The target was the Ada DNA repair metal-binding domain-containing protein from Alphaproteobacteria.

Target sequence: MFEAELDDARWAQVQSRDRAADGRFWCVVATTRIYCRPSCPARPHRRNVSFHDSLASARATGARACKRCDPDAA

Starting nanobody (VHH), numbered sequentially along the chain: QLQLVESGGGLVQAGGSLRLSCTASGSTFAMGWFRQGPGKEREFVAVINLKGDSIYYVDSVKGRFTISRDNAKNTLYLQMNSLKSEDTAVYYCAAISSRTLRWAYWGKGTRVTVSS

A model of the two together, with the target as the first chain:
């Protein structure tokens, strides 16, 4: 399935803090229950990160907005 | 191994209404509806949290669609009113894993066709 390839590409963008990815997807970190933009300086483990195509989806997890990267403004 | 089964799709005239249901095979966390129109990418429609007190809709359906859930029956609903031709799509029930916070569980979809 191409899903794994998409997740790999998204993770690479997160690791490089690629600002071009901001607004295209959001990261939700299961252990902290925080959602972030891809360019966030935080360093979560990949296994704890889910990728969401919309801000509404990220918020629906019950996670709170990261104060460091302001994901609501992406 | 949570399974989600949608029902209630069909053919309806523009301006009409349909109610979609989704029965889950076990306990669920936040749940939602997605849809995929002809030649389009799958898009978010609505989501409801476990308690039912936090609800979000995509702008194009606000005021026309209502998401709800009955936790005693493990069932999610989508009441669709004032249907438009652009609402024509396969509608998918989905559920978020409370452990991973991913949209981890998906139904096979139910087809809704809105004719003019």
């Amino acid at each position: 399935m191409f899903e794994a390839e998409l997740d790999d590409a998204r993770w690479a963008q997160v690791q490089s803090r690629d600002r071009a990815a901001d607004g295209r997807f959001w990261c939700v970190v299961a252990t902290t229950r925080i959602y972030c933009r891809p360019s966030c300086p935080a360093r979560p483990h990949r296994r704890n990160v889910s990728f969401h195509d919309s801000l509404a989806s990220a918020r629906a997890t019950g996670a709170r907005a990261c104060k460091r990267c302001d994901p609501d403004a992406a | 191994q949570l399974q989600l089964v949608e029902s209630g799709g069909g053919l309806v005239q523009a301006g009409g209404s349909l109610r979609l249901s989704c029965t889950a095979s076990g306990s669920t966390f936040a749940m939602g509806w997605f849809r995929q129109g002809p030649g389009k990418e799958r898009e978010f429609v609505a989501v409801i949290n476990l308690k039912g007190d936090s609800i979000y809709y995509v702008d194009s359906v606000k005021g026309r669609f209502t998401i709800s859930r009955d936790n005693a029956k493990n069932t999610l609903y989508l009441q669709m009113n004032s249907l438009k031709s652009e609402d024509t799509a396969v509608y998918y029930c989905a559920a978020i894993s409370s452990r991973t916070l991913r949209w981890a569980y998906w139904g096979k979809g139910t087809r809704v066709t809105v004719s003019s």

All structures and outcomes here were computed predictions, not measurements.

## Step 1: Ser98Asn

Predicted binding to the target was examined for Ser98Asn, and the result was a gain over the starting design. The binder's Ser98 had only grazed target Arg33. Asn98 made two kinds of hydrogen bond to that residue, one involving backbone, so the longer amide probably reached a partner that serine could not. This variant became the working design.

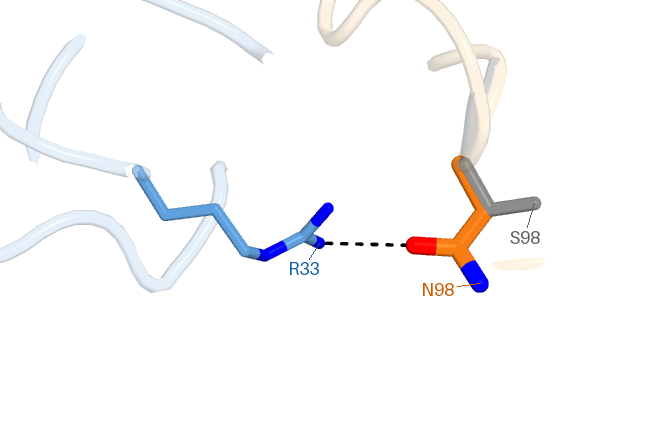
Ser98Asn beside target Arg33, with the old side chain gray, the new one orange and the target residue blue. Throughout, dashed lines are the polar contacts of just the one model drawn; the text follows the consensus of the predictions, so the two can differ.

## Step 2: Phe29Ser + Val47Ser + Leu101His

Phe29Ser + Val47Ser + Leu101His had higher predicted affinity than the working design. Ser29 lost phenylalanine's faint contacts with target Arg33 and Thr61, and Ser47 only brushed target Ala60, where valine had packed. Leu101 had rested against target Val28, Ala30, Arg33 and Thr61, with backbone hydrogen bonds to Ser50 and His52; histidine kept only the Arg33 packing.

The binder also shifted. Its Glu41 and Arg42 met target Leu6 and Glu3, respectively, its Glu43 approached the like-charged target Asp53, and its Asn98 lost the bonds to Arg33. The new packing may have outweighed the losses, but no single replacement could be credited. All three were carried forward.

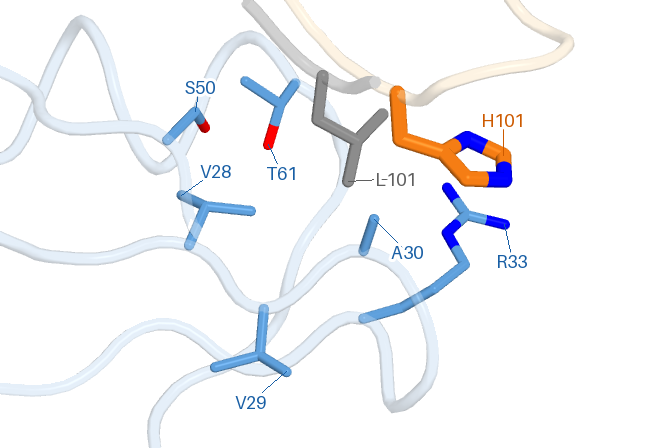
Leu101His among target Val28, Ala30, Arg33, Ser50 and Thr61.

## Step 3: His101Gln + Arg102Leu

Modelled with the target, His101Gln + Arg102Leu appeared a far weaker binder than the working design. Binder His101 had packed against target Arg33, while Arg102 had hydrogen-bonded to the backbone of target Arg47 and leaned on Ser50. Leucine's side chain cannot donate that bond, a possible cause, although the variant had no reliable pose to inspect. Neither replacement was kept.

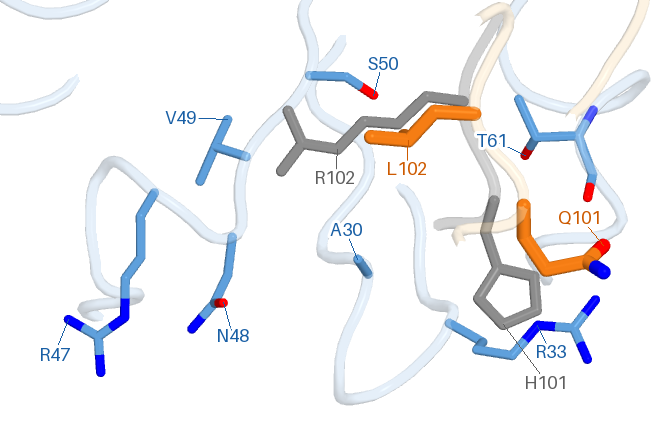
His101Gln + Arg102Leu laid onto the working design's pose, near target Arg33, Arg47 and Ser50.

## Step 4: His101Glu + Trp103Lys

For His101Glu + Trp103Lys, the result was a large loss in predicted binding. Binder Trp103 had hydrogen-bonded to target Ser57, including its backbone, and covered Ala60. The variant could not be placed with confidence. Exchanging two rings for flexible, charged side chains plausibly cost packing, even with target Arg33 available to pair with glutamate. The pair was dropped.

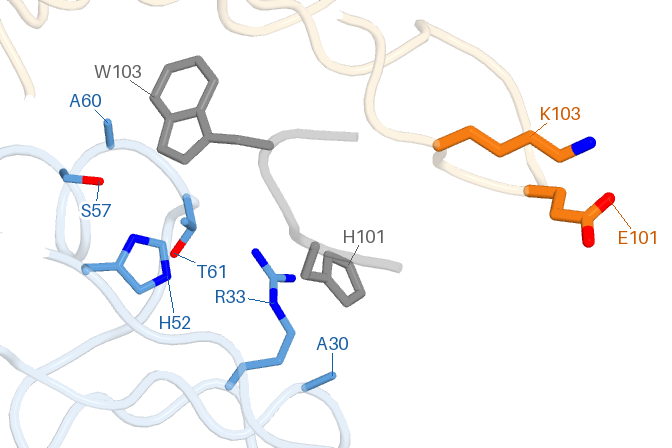
His101Glu + Trp103Lys overlaid on the earlier pose, with target Arg33, Ser57 and Ala60.

## Step 5: Ser47Trp

Computed affinity for Ser47Trp was far lower than for the working design. The binder's small Ser47 had sat just within reach of target Ala60. No dependable arrangement emerged with tryptophan, whose bulk may not have fitted against that target helix. Serine stayed.

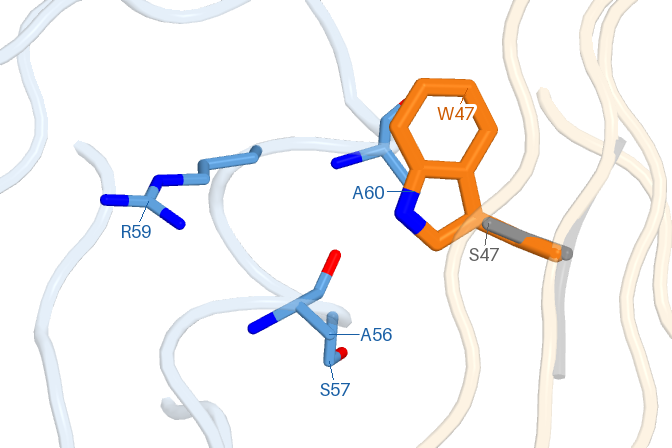
Ser47Trp laid onto the earlier pose, facing target Ala56, Ser57, Arg59 and Ala60.

## Step 6: Tyr56Glu + Ile96Tyr + Arg102Glu

In the modelled complex, Tyr56Glu + Ile96Tyr + Arg102Glu seemed a much weaker binder. Binder Tyr56 had lain across target Ala56, Arg59 and Ala60, and Ile96 against Thr61 of the same helix. The replacements removed one ring, added bulk elsewhere and reversed the charge at binder position 102. With the pose uncertain, their effects could not be separated, and all were discarded.

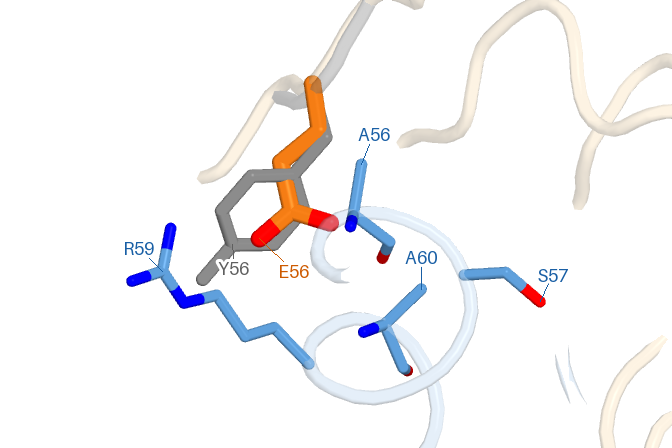
Tyr56Glu superimposed on the earlier pose, beside target Ala56, Arg59 and Ala60.

## Step 7: Ser47Ile + Tyr56His + Ile96Leu

Binding was computed for Ser47Ile + Tyr56His + Ile96Leu and showed a large loss. All three original binder residues had faced the target helix carrying Ala56, Arg59, Ala60 and Thr61. The variant gave no trustworthy pose, perhaps because fitting this helix depended on side-chain shape as well as hydrophobicity. The working design stood.

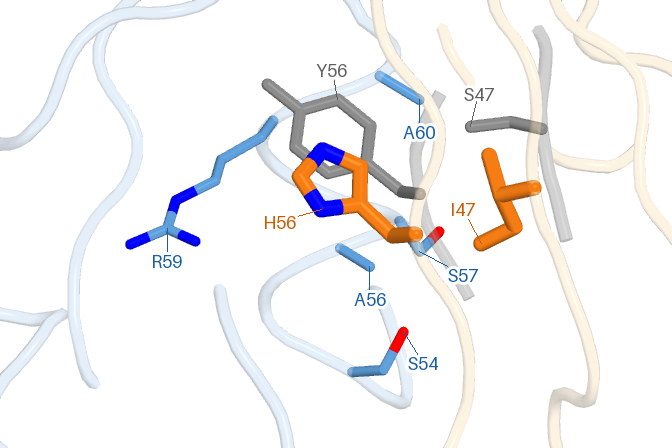
Ser47Ile + Tyr56His near target Ala56, Arg59 and Ala60.

## Step 8: Ser47Ile + His101Asn

Ser47Ile + His101Asn had much lower expected affinity and was set aside. Its placement was unresolved, leaving the fate of the contacts with target Ala60 and Arg33 unknown. Isoleucine may have crowded the former, or asparagine offered too little surface to the latter.

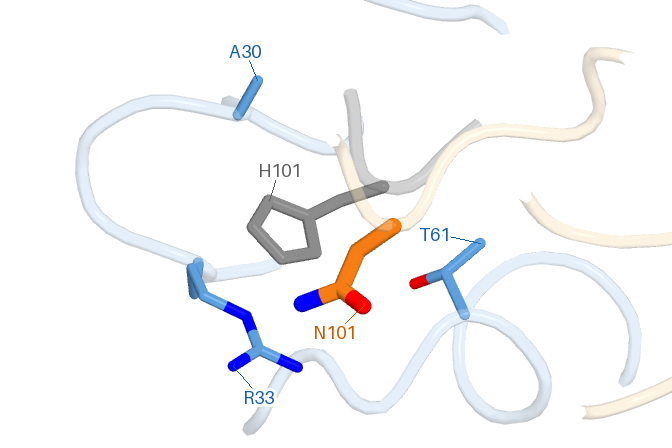
His101Asn laid onto the earlier pose, with target Ala30, Arg33 and Thr61.

## Step 9: Ile96Leu + Trp103Phe

Ile96Leu + Trp103Phe, modelled against the target, looked far weaker than the working design. Both replacements were conservative, yet no convincing pose remained. Phenylalanine lacks the ring NH that tryptophan could offer target Ser57, and leucine branches differently from the isoleucine that had met target Thr61. Either could have mattered, and neither was retained.

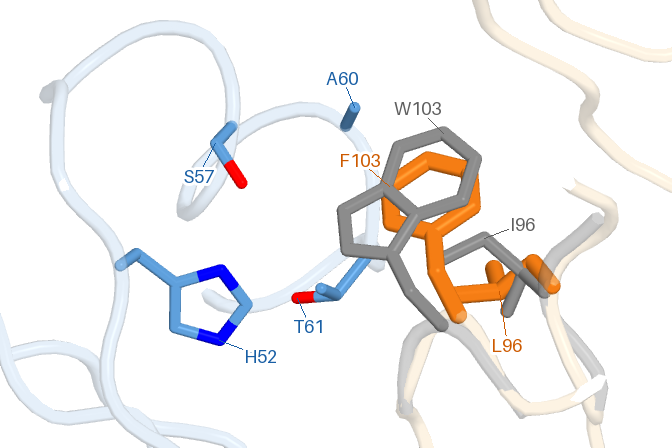
Ile96Leu + Trp103Phe overlaid on the earlier pose, near target Ser57, Ala60 and Thr61.

## Step 10: Ser47Met + Arg102Val

The binding prediction for Ser47Met + Arg102Val was a large loss, and the pair was rejected. Methionine added length where serine had skimmed target Ala60, while valine removed the group suited to bonding with the target's Arg47 backbone. Without a settled pose, both explanations remained inferences.

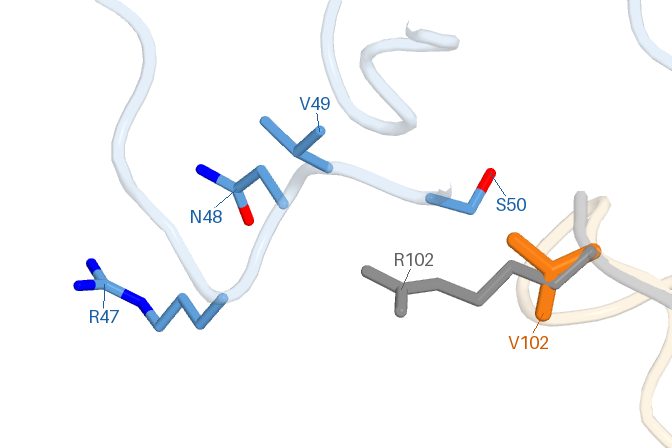
Arg102Val laid onto the earlier pose, beside target Arg47, Asn48, Val49 and Ser50.

## Step 11: Arg102Lys

Predicted affinity for Arg102Lys was lower than for the working design. Lysine preserved the positive charge and the packing against target Ser50, but lost the hydrogen bond to the target's Arg47 backbone. Charge alone therefore seemed insufficient, and arginine's longer reach and branched hydrogen-bond donors probably mattered. Arginine was retained.

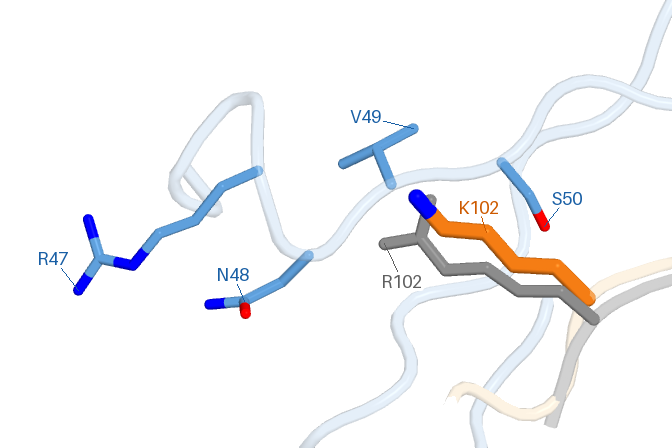
Arg102Lys alongside target Arg47, Asn48, Val49 and Ser50.

## Step 12: Arg102Gln

The modelled Arg102Gln variant appeared a far weaker binder and was not kept. Unlike the lysine variant, it could not be reliably positioned. Glutamine can donate hydrogen bonds but is shorter and neutral, so it may have supported neither the contact with target Arg47 nor that with Ser50.

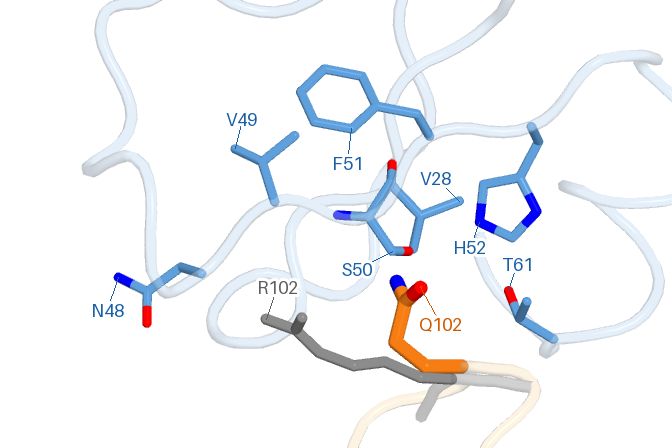
Arg102Gln superimposed on the earlier pose, near target Asn48, Val49, Ser50 and His52.

## Step 13: Thr100Tyr + His101Leu

Predicted binding was examined for Thr100Tyr + His101Leu, giving a gain over the working design. Binder Tyr100, like threonine before it, only grazed target Ala30. Leucine, the starting residue at position 101, extended the packing from target Arg33 alone to Val28, Ala30, Thr61 and Ala63 as well. Binder Asn98 also recovered its backbone hydrogen bond to Arg33.

The contacts suggested that leucine filled a largely nonpolar patch better than histidine, although the replacements were not tested separately. Both entered the working design.

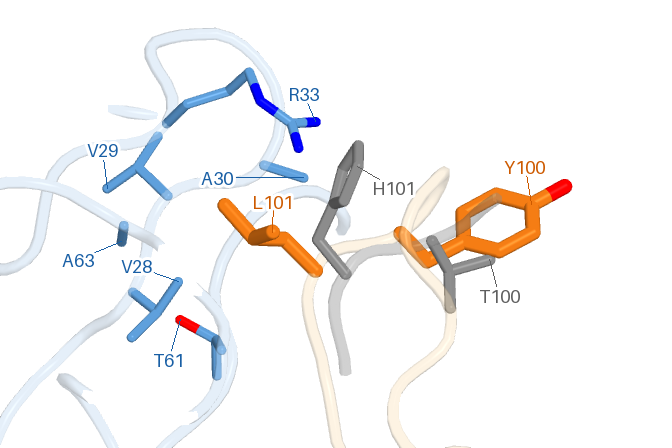
Thr100Tyr + His101Leu among target Val28, Ala30, Arg33, Thr61 and Ala63.

## Step 14: Tyr56Trp + Leu101Tyr

Tyr56Trp + Leu101Tyr had lower computed affinity than the new working design. Binder Trp56 held target Ala56 and Arg59 but lost Ala60, and Tyr101 packed only against target Arg33 and Gly62. Binder Asn98 lost its bond to Arg33, while Trp103 gained one to the target's Ser57 backbone. The larger rings apparently fitted less closely, and neither was adopted.

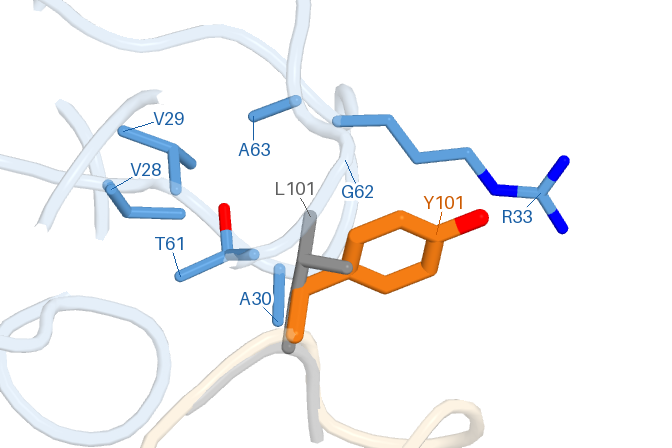
Leu101Tyr with target Val28, Ala30, Arg33, Thr61, Gly62 and Ala63.

## Step 15: Asn98Gln + Leu101Thr + Trp103Thr

Modelled in complex, Asn98Gln + Leu101Thr + Trp103Thr seemed a much weaker binder, with no well-defined pose. The threonines probably covered too little of the surface that leucine and tryptophan had occupied, including target Val28, Ala60 and Thr61. Glutamine's effect on the bond to target Arg33 was unknown. The working design was unchanged.

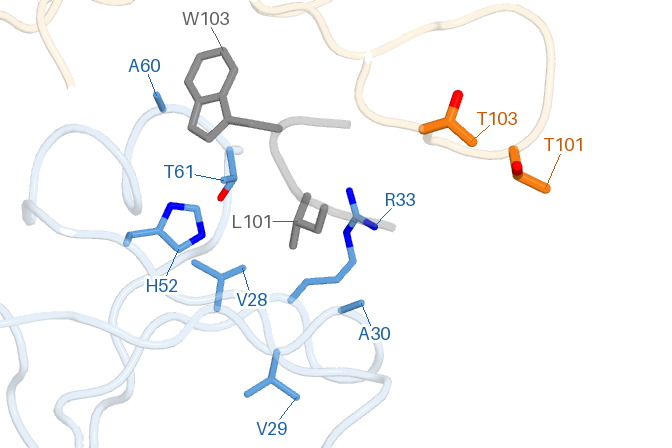
Leu101Thr + Trp103Thr laid onto the earlier pose, near target Val28, Arg33, Ala60 and Thr61.

## Step 16: Arg102Tyr

For Arg102Tyr, the result was a large loss in predicted binding. Tyrosine made no bond to the target's Arg47 backbone and only brushed Ser50 and His52. Elsewhere, binder Glu41 left target Leu6, and binder Phe44 lost its backbone hydrogen bond to target Asp53. Binder Glu43 no longer sat near the like charge of Asp53, but any relief seemed too small to compensate. The replacement was dropped.

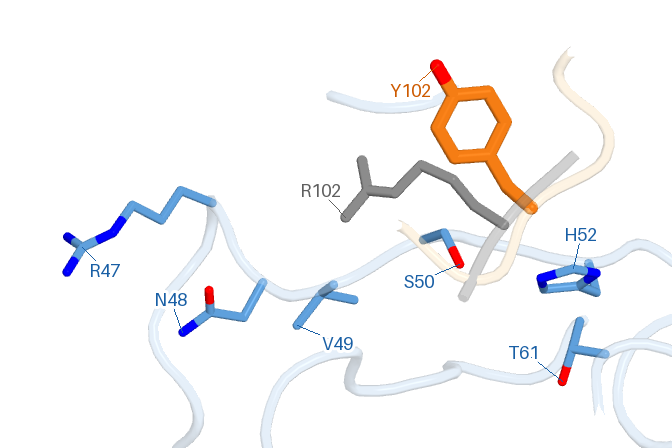
Arg102Tyr beside target Arg47, Ser50 and His52.

## What the predictions favored

The best design came from step 13 and was predicted to bind far better than the start, with a confidently modelled interface. It carried Phe29Ser + Val47Ser + Ser98Asn + Thr100Tyr, with leucine back at position 101.

Final sequence: QLQLVESGGGLVQAGGSLRLSCTASGSTSAMGWFRQGPGKEREFVASINLKGDSIYYVDSVKGRFTISRDNAKNTLYLQMNSLKSEDTAVYYCAAISNRYLRWAYWGKGTRVTVSS

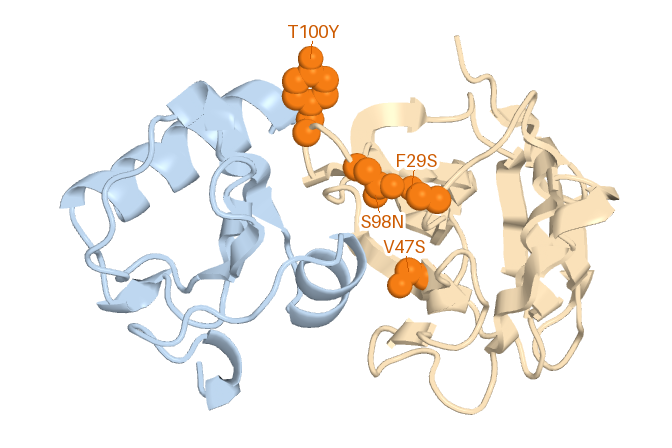
The whole final complex, with the target pale blue, the binder pale orange and side chains differing from the start as orange spheres.

The predictions most clearly favored arginine at binder position 102, bonding to the target's Arg47 backbone and resting on Ser50; lysine, glutamine and tyrosine each fared worse. They also favored binder Asn98 beside target Arg33. Combined replacements suggested, less directly, an aliphatic Leu101 for the patch around target Val28 and Ala30, a hydrogen-bonding Trp103 for target Ser57, and Tyr56 and Ile96 along the target helix from Ala56 to Thr61.

The binder's framework completed the modelled interface, though these positions were never varied: Glu41 met target Leu6, Arg42 formed a salt bridge with target Glu3, and Phe44 engaged target Asp53, Ala56 and Ser57. Overall, the predictions favored keeping binder position 47 small and avoiding larger rings at 56 and 101 together, smaller side chains at 103, and the loss of arginine at 102.